Antibody Fv variants against ribosomal protein uS9

The target is bacterial uS9, a protein of the small ribosomal subunit. Its sequence: MTKTGQNQDYTHAVGRRKTAVARVRIINDKSKGLNITVNGKDFKEYFPYFQWQETILAPLKVAGRENITISVRVAGGGQRGQADSVGHGISRALLKTDETLRPNLKKEKLLTRDSRKKERKKPGLKKARKAPQWSKR

The site is a mostly helical surface with adjoining loops. The binder is an Fv with a heavy chain (HC) and a light chain (LC), starting from: VH: QVQLVQSGAEVKKPGASVKVSCKAFGYTDTLFSIHWVRQAPGQGLEWVGWILTTISYANYAQKFQGRVTMTRDTSISTAYMELSRLRSDDTAVYYCARRHSPETGLDIWGQGTMVTVSS VL: DIQMTQSPSSVSASVGDRVTIACRASESVDDYLNWYQQRPGKAPQLLIYAASTLQSGVPSRFSGSGSGTDFTLTINSLQPEDFATYYCQQLYMMPATFGGGTKLEIK

The predicted pose of the binder on its target:
């Protein structure tokens, strides 16, 4: 466990997506209910979009965390990039509080900041697209 | 397969509250998010709000903010919508509907719950 | 809030006809546009999502097109069971707004 994962005040991490940067702080991981602010606003007001709220909440869903207070400062990029960077930062902050989350966060690809690989050639052996008898992903 | 079964019709007086339930049957791990939509008699569809059932996070249309609360009990695969300070223009059929994944629409609907508000 | 405007509000057509229903958003919803069918006394049923993707089990005579602000639902070769009201819905930005509906009456 990281030394600062149990810091008295908060656990922090940085998330990135292209030019978007999110500075994430887990303020209270025993709060009553789920509270996320982005640049001083409730994240629902900052991101009033279904898909981007789901992107931001994905790491919390994977971690089963619903009693938590999170503060985010985000800058750069567009709305989609900012939402992605926030989700990435939350994943990294959660990992600092509980390393056992790593396999599930990795499985859901929540620890990578690189979204340039929209439809990357598959990991490992692959043919450009289709290719030989790769039956399942 | 997956079904959403809602609680029965309710008759209420103005000022009262109503709590409608929406129970999922089938693969409960597919209860990803539940949207609530209402339809006044002879009228169109109106979105009330949604709840993510895996982490009890809800968001409401501004029109209902302060009067509606959406909750869930994952142990019995049930979502709830409570609407308070009822008025006659809240008379409607209230539907719960599932959204299976972020790119889809509302693919499974409950049968609807008629809520009648009359003095 | 994104307003969704459907036209026409009603249409009468015969079995076998081609029917087109329009839906316009007050601002871009990209392709996050759904179409629903509601038969009298029944819950709505999803026909099309992502503007043009047919929901599983929906007959191929239904199709959707458009992106951004202008969308169309088309029913080719109208059948008697297609008598219903049709709604578009944007699921891009909260609140998820519906169009006013188009009632399709079979002559």
């Amino acid at each position: 466990m990281t030394k600062t994962g149990q810091n008295q005040d908060y656990t922090h991490a940085v998330g990135r997506r292209k030019t978007a940067v999110a500075r994430v702080r887990i303020i209270n991981d025993k709060s009553k209910g789920l509270n996320i602010t982005v640049n001083g606003k409730d994240f629902k007001e900052y991101f009033p979009y279904f898909q981007w709220q789901e992107t931001i909440l994905a790491p919390l869903k994977v971690a089963g965390r619903e009693n938590i207070t999170i503060s985010v400062r985000v800058a750069g990029g567009g709305q989609r990039g900012q939402a992605d960077s926030v989700g990435h930062g939350i994943s990294r902050a959660l990992l600092k509080t509980d390393e056992t989350l790593r396999p599930n966060l990795k499985k859901e690809k929540l620890l990578t900041r690189d979204s340039r690989k929209k439809e990357r050639k598959k990991p490992g052996l692959k043919k450009a697209r289709k290719a030989p008898q790769w039956s399942k992903r | 397969q997956v079904q959403l079964v809602q609680s029965g019709a309710e008759v209420k007086k103005p000022g009262a509250s109503v709590k409608v339930s929406c129970k999922a049957f089938g693969y409960t791990d597919t209860l990803f998010s539940i949207h609530w939509v209402r339809q006044a008699p002879g009228q169109g569809l109106e979105w009330v709000g949604w709840i993510l059932t895996t982490i009890s996070y809800a968001n409401y249309a501004q029109k209902f903010q302060g009067r509606v609360t959406m909750t869930r009990d994952t142990s019995i695969s049930t979502a709830y919508m409570e609407l308070s300070r009822l008025r006659s223009d809240d008379t409607a059929v209230y539907y719960c509907a599932r959204r299976h994944s972020p790119e889809t629409g509302l693919d499974i609907w409950g049968q609807g719950t008629m809520v009648t508000v009359s003095s | 809030d994104i307003q969704m405007t459907q036209s026409p509000s009603s249409v009468s057509a015969s079995v076998g006809d081609r029917v087109t229903i329009a839906c316009r958003a007050s601002e871009s919803v990209d392709d996050y546009l759904n179409w629903y069918q509601q038969r009298p006394g029944k819950a709505p049923q999803l026909l099309i999502y992502a503007a043009s993707t047919l929901q599983s089990g929906v007959p191929s005579r239904f199709s959707g097109s458009g992106s951004g602000t202008d969308f169309t639902l088309t029913i080719n070769s109208l059948q008697p069971e297609d008598f219903a009201t049709y709604y578009c819905q944007q699921l891009y930005m909260m609140p998820a707004t519906f169009g006013g509906g188009t009632k399709l009456e079979i002559k």

Numbering is sequential along each chain and follows no antibody scheme. Binder residues carry HC or LC, and unprefixed residues belong to the target. All structures and effects here are computed, with nothing measured experimentally.

At the start, CDR-L3 lies along P48, Y49 and F50, CDR-H3 meets E54, and CDR-H2 covers the patch around L57 and K61.

Variant 1. Status of HC S33Y with LC D30E, L91M and M93K: predicted affinity improves over the start. HC Y33 reaches E54, where serine had no steady contact. LC M91 still sits against F50, LC K93 keeps P48 and Y49, and LC E30 stays off the target. The pose shifts, moving HC I55 from K61 to L60. The added aromatic surface plausibly helps, though no swap is isolated. This becomes the incumbent, the best design so far and the base for subsequent swaps.

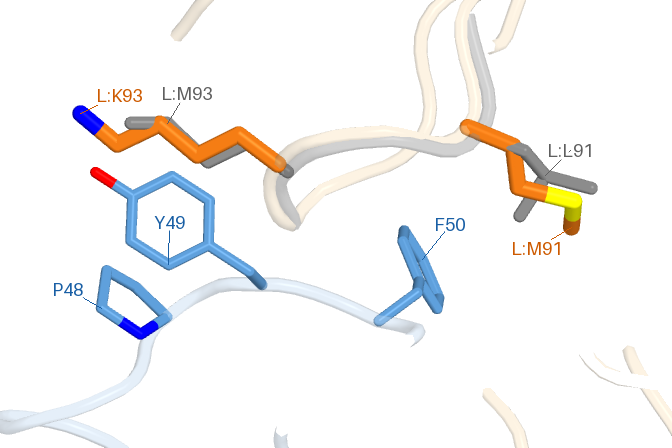
LC M93K and L91M beside P48, Y49 and F50, with old side chains gray, new ones orange and target residues blue. In every panel, a dashed line is a polar contact in that particular model; the text follows the consensus of the predictions, so the two can differ.

Variant 2. There is reason to expect that HC P102K with LC Y49E makes binding neither stronger nor weaker. The lysine gives up proline's contact with E54 and only grazes R120 and K121 in a shifted pose. LC position 49, in the framework, makes no steady contact either way. The proline looks dispensable, but the incumbent stays.

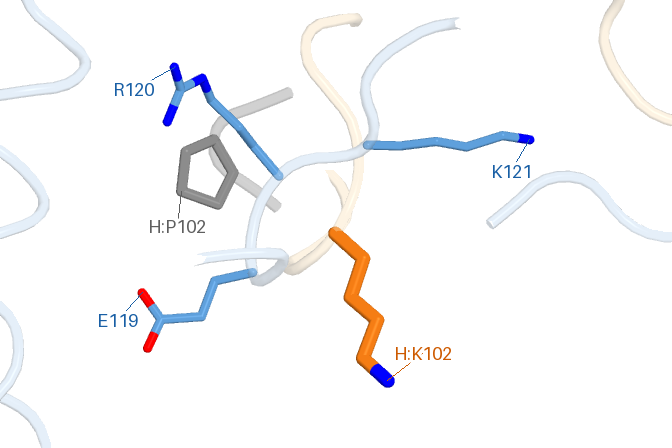
HC P102K near E119, R120 and K121.

Variant 3. Carrying HC Y33H, S56R and R99K with LC D31E, the modelled complex appears far less stable than the incumbent. HC H33 leaves E54 and just brushes K61, while HC K99 keeps the E54 salt bridge. HC R56 adds a bridge to E66, and LC E31 skims R80. As the pose moves, HC I55 loses L60 and E66. The extra charge pair apparently cannot make up for lost packing.

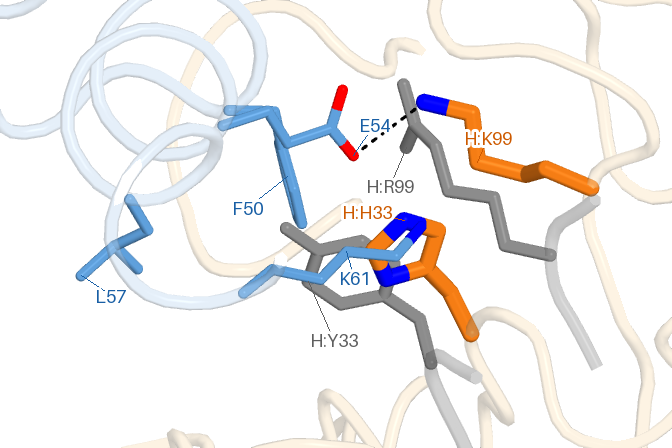
HC R99K and Y33H with F50, E54, L57 and K61.

Variant 4. Note on HC Y33S and H100S with LC Y32F and K93M: predicted affinity weakens. LC F32 retains Q51, LC M93 retains P48 and Y49, and HC position 100 remains out of contact. Only HC S33 among these loses a partner, E54. That suggests the tyrosine matters, although four swaps share the result.

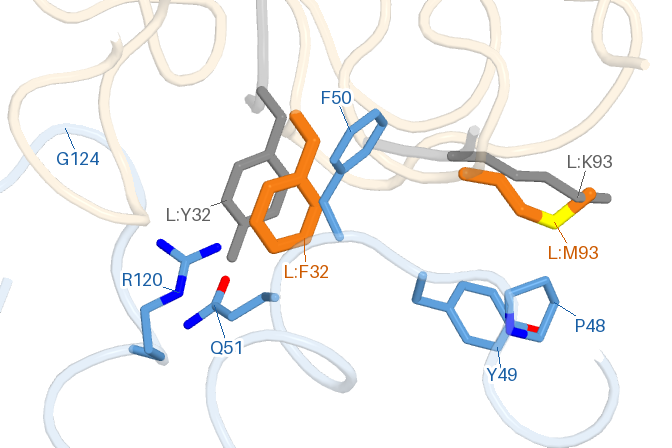
LC K93M and Y32F with P48, Y49, F50 and Q51.

Variant 5. The HC P102A variant shows essentially unchanged predicted binding. Alanine still touches E54 and adds a backbone hydrogen bond to it, consistent with freeing an amide NH that proline lacks. Losses elsewhere, HC W50 from L57 and HC T54 from K61, may offset this. The incumbent stands.

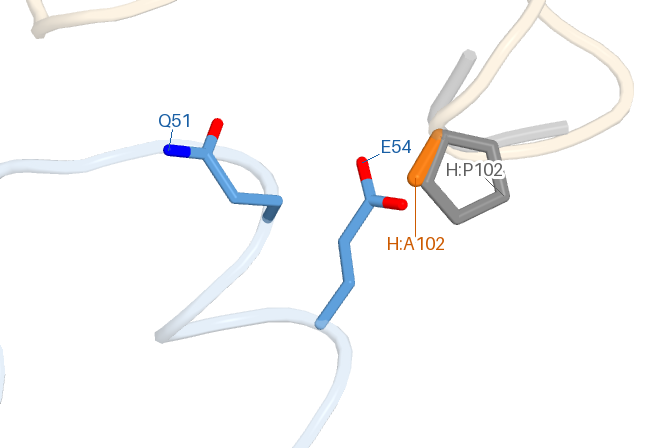
HC P102A beside Q51 and E54.

Variant 6. For HC W50V with LC Y49N, Y92F and K93Y, computed affinity declines sharply. No reliable pose emerges, so new contacts cannot be read. In the incumbent, HC W50 covers F50 and L57, while LC Y92 and K93 line the P48 to F50 stretch. Replacing the broad indole with valine could open that hydrophobic seat, but the cause is unresolved.

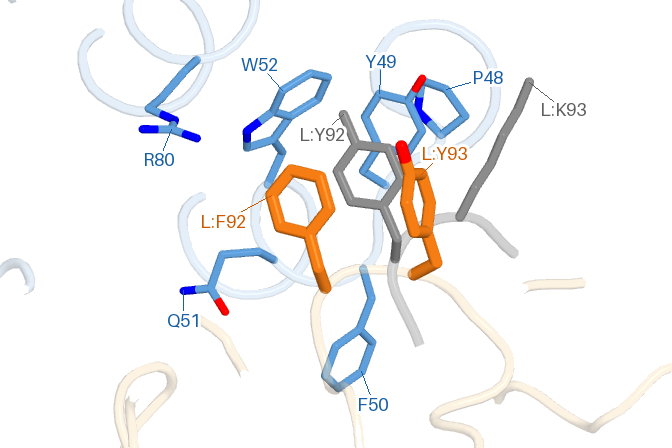
LC Y92F and K93Y with P48, Y49, F50 and Q51.

Variant 7. Status of HC Y33S, N59E and P102S with LC A96I: predicted affinity falls below the incumbent's. HC E59 gains a salt bridge to K44 but drops asparagine's hydrogen bond to Q53. LC I96 still meets F50, though HC W47 loses it as the pose shifts. HC S33 no longer reaches E54 and HC S102 scarcely does, so thinner packing around that glutamate is again a suspect.

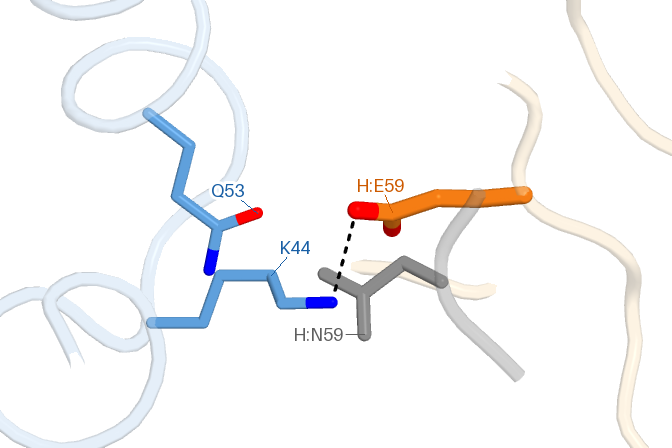
HC N59E with K44 and Q53.

Variant 8. HC P102G is expected to make binding neither stronger nor weaker. Glycine has no steady contact, and the pose adjusts so that HC Y33 and R99 meet F50 while HC W47 leaves it. A side chain at HC position 102 seems unnecessary for holding E54. The swap is not kept.

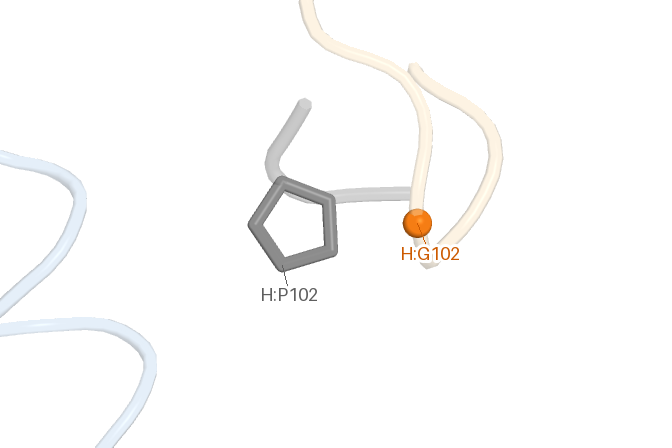
HC P102G, with no target residue close enough to draw.

Variant 9. With HC I55E and LC Y49Q, the modelled complex appears less stable than the incumbent. HC I55 rested against L60, G64, R65 and E66, and glutamate holds none of them. HC L52 and T54 also lose K61, while LC position 49 remains uninvolved. The likely problem is exchanging a hydrophobic side chain for a negative charge next to E66.

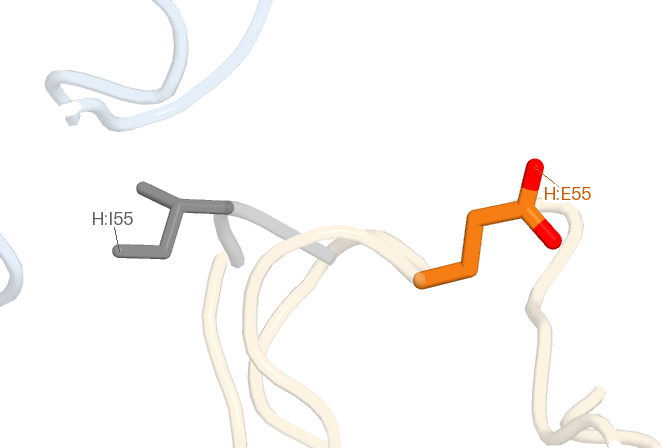
HC I55E, with no target residue near enough to show.

Variant 10. Note on LC Y92V and M94V: predicted affinity weakens greatly, and the complex cannot be placed with confidence. LC Y92 and M94 made backbone hydrogen bonds with F50 and P48 respectively, their side chains covering Y49, F50 and Q53. Valine can form the same backbone bonds in principle, but its short, beta-branched side chain may lose the packing or distort the loop that supports them.

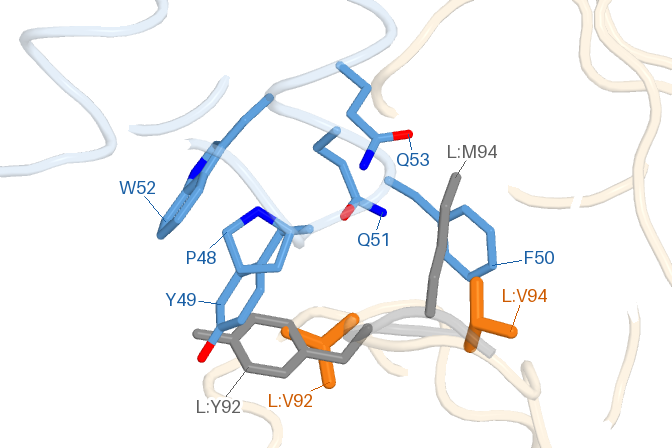
LC Y92V and M94V along P48 through Q53.

Variant 11. The variant with HC Y33N, R99Y and H100E plus LC Y32S shows much reduced predicted binding. HC Y99 replaces the E54 salt bridge with a hydrogen bond and packing, HC N33 hardly reaches E54, and LC S32 loses Q51. HC E100 makes no steady contact. Removing a positive charge and adding a negative one probably suits this acidic spot poorly.

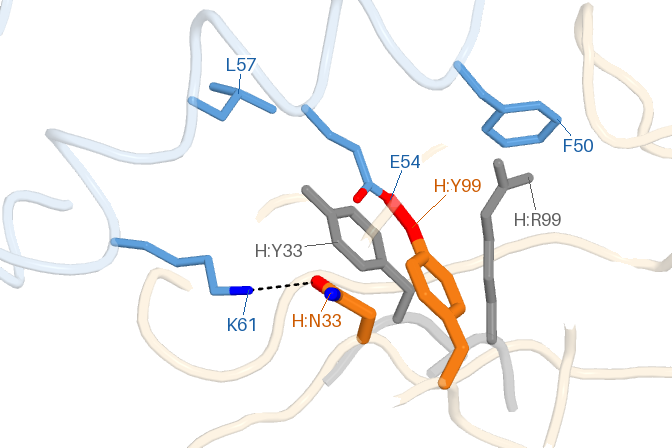
HC R99Y and Y33N with F50, E54, L57 and K61.

Variant 12. For HC S101D, computed affinity declines. Serine lightly touched E54, whereas aspartate has no steady partner, and LC M94 loses Q53. This single swap owns the result. Repulsion from E54 is a reasonable inference, since little direct contact is lost.

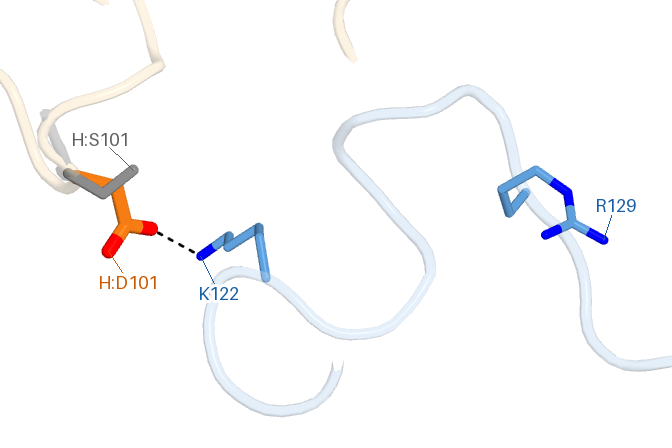
HC S101D with K122 and R129.

Variant 13. Status of HC P102A with LC D31Y: predicted affinity improves over the incumbent. HC A102 nestles against Q51 and E54 and forms the backbone hydrogen bond to E54. LC position 31 has no steady contact before or after. Since the alanine alone was neutral, LC Y31 seems to contribute, by itself or in combination, though the contacts do not show how. Both swaps enter the incumbent.

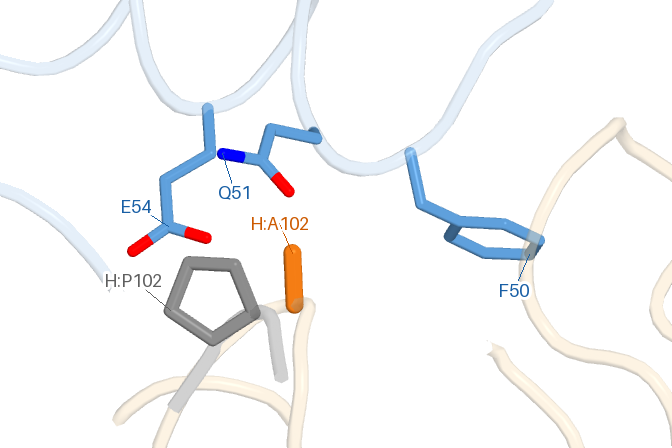
HC P102A with F50, Q51 and E54.

Variant 14. There is reason to expect that HC N59R with LC M91L, Y92P and M94I makes binding far weaker. No trustworthy pose results. HC N59 had contacted K44 and Q53, and the three LC residues had gathered around F50. Proline removes a backbone NH and isoleucine adds beta branching, so disrupted CDR-L3 pairing is plausible, echoing variant 10.

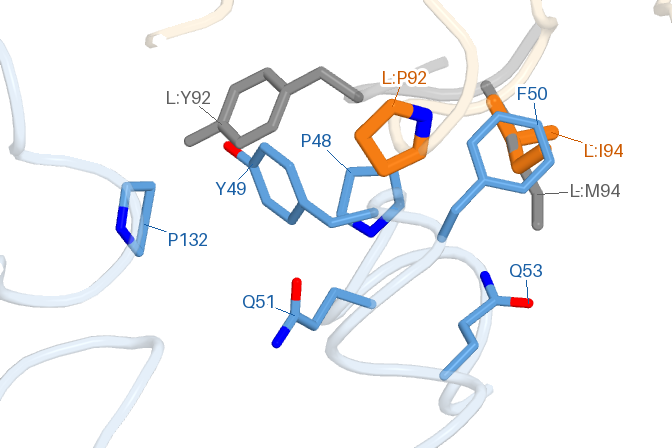
LC Y92P and M94I with P48, Y49, F50 and Q53.

Variant 15. Carrying HC I55H and LC K93R, the modelled complex appears much less stable than the incumbent. LC R93 keeps P48 and Y49. In a shifted pose, HC H55 keeps E66, touches L34 and hydrogen bonds to the R65 backbone, but leaves L60 and G64. As in variant 9, a polar residue seems a poor substitute for isoleucine, though the arginine may share the blame.

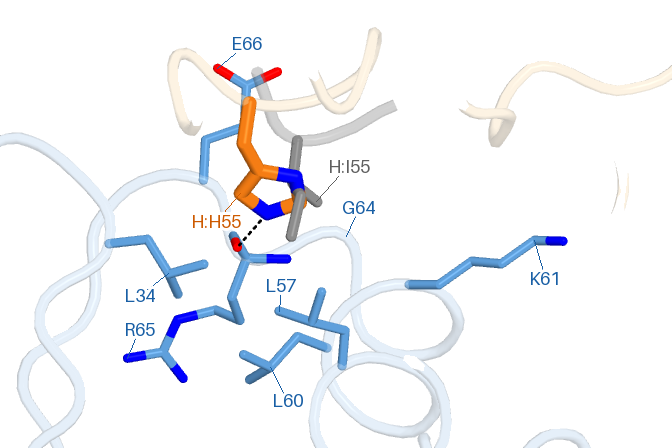
HC I55H among L34, L60, G64, R65 and E66.

Variant 16. Note on HC Y57F with LC Y32L, Y49W and S52P: predicted affinity stays about as it is. HC F57 keeps L34, F43, K44 and L57, suggesting that the ring does the work without the hydroxyl. LC L32 loses tyrosine's hydrogen bond to Q51 and most of that contact, while LC W49 and P52 stay off the target. The incumbent is unchanged.

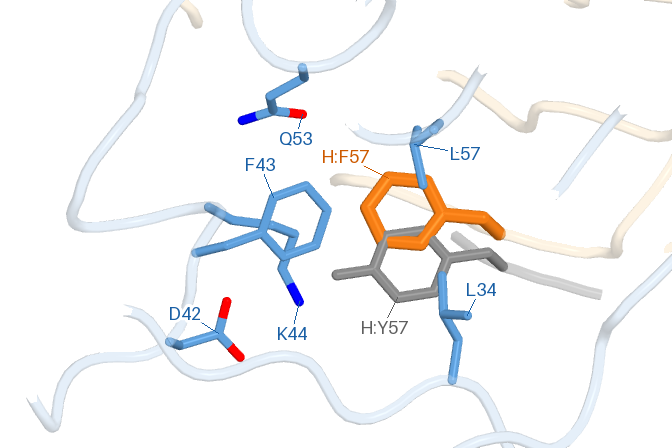
HC Y57F with L34, F43, K44 and L57.

Variant 17. The HC D29F variant shows improved predicted binding. Neither side chain contacts the target steadily, so the effect appears indirect. HC Y33 gains a hydrogen bond to K61, HC I55 gains packing there as HC F32 loses it, and the HC S56 backbone bonds to E66. Phenylalanine may reseat CDR-H1 and its neighbours. The swap is kept.

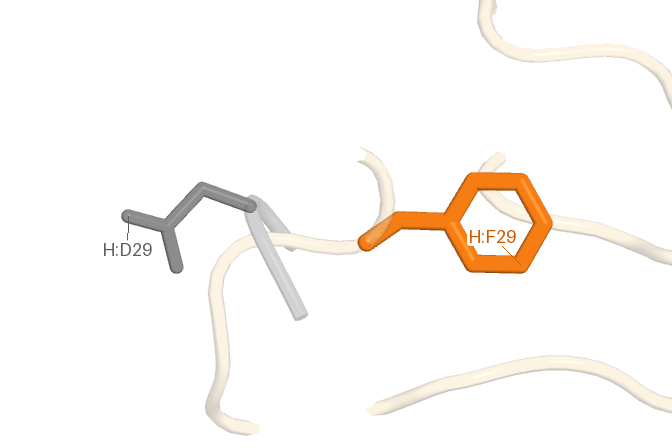
HC D29F, with no target residue within drawing range.

Variant 17 is the best overall and is predicted to bind far better than the start, with a confidently modelled interface. It carries HC D29F, S33Y and P102A with LC D30E, D31Y, L91M and M93K. Its sequence: VH: QVQLVQSGAEVKKPGASVKVSCKAFGYTFTLFYIHWVRQAPGQGLEWVGWILTTISYANYAQKFQGRVTMTRDTSISTAYMELSRLRSDDTAVYYCARRHSAETGLDIWGQGTMVTVSS VL: DIQMTQSPSSVSASVGDRVTIACRASESVEYYLNWYQQRPGKAPQLLIYAASTLQSGVPSRFSGSGSGTDFTLTINSLQPEDFATYYCQQMYKMPATFGGGTKLEIK

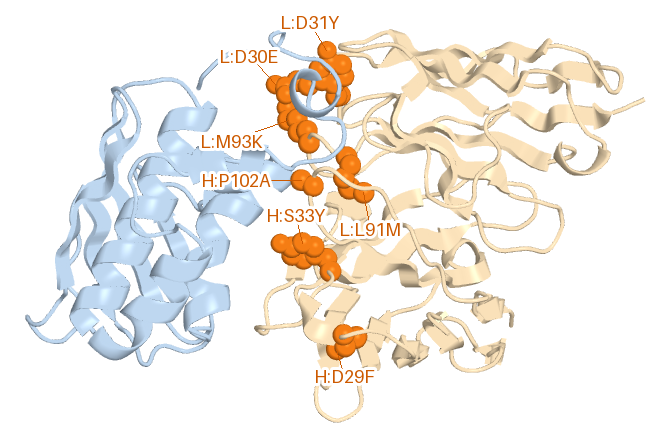
The final complex, with the target pale blue, the binder pale orange and side chains that differ from the start as orange spheres.

The predictions favor a hydrophobic seat for F50, built from HC W47 and W50 with LC M91, M94 and A96, alongside backbone pairing by LC Y92 and M94. At E54 they favor the positive charge of HC R99 and the aromatic ring of HC Y33, with HC position 102 fairly tolerant. They also favor aliphatic HC I55 against L60 and G64, and an aromatic ring at HC position 57 against F43 and L57. Aromatics in place of aspartate at HC position 29 and LC position 31 appear to help without direct contact.

They disfavor an acid at HC position 101, near E54. On the evidence of combined swaps, they also disfavor polar residues at HC position 55, smaller ones at HC positions 33 and 50, and proline or beta branching where LC Y92 and M94 pair with the target. A new salt bridge at the edge does not appear worth a loss of central packing.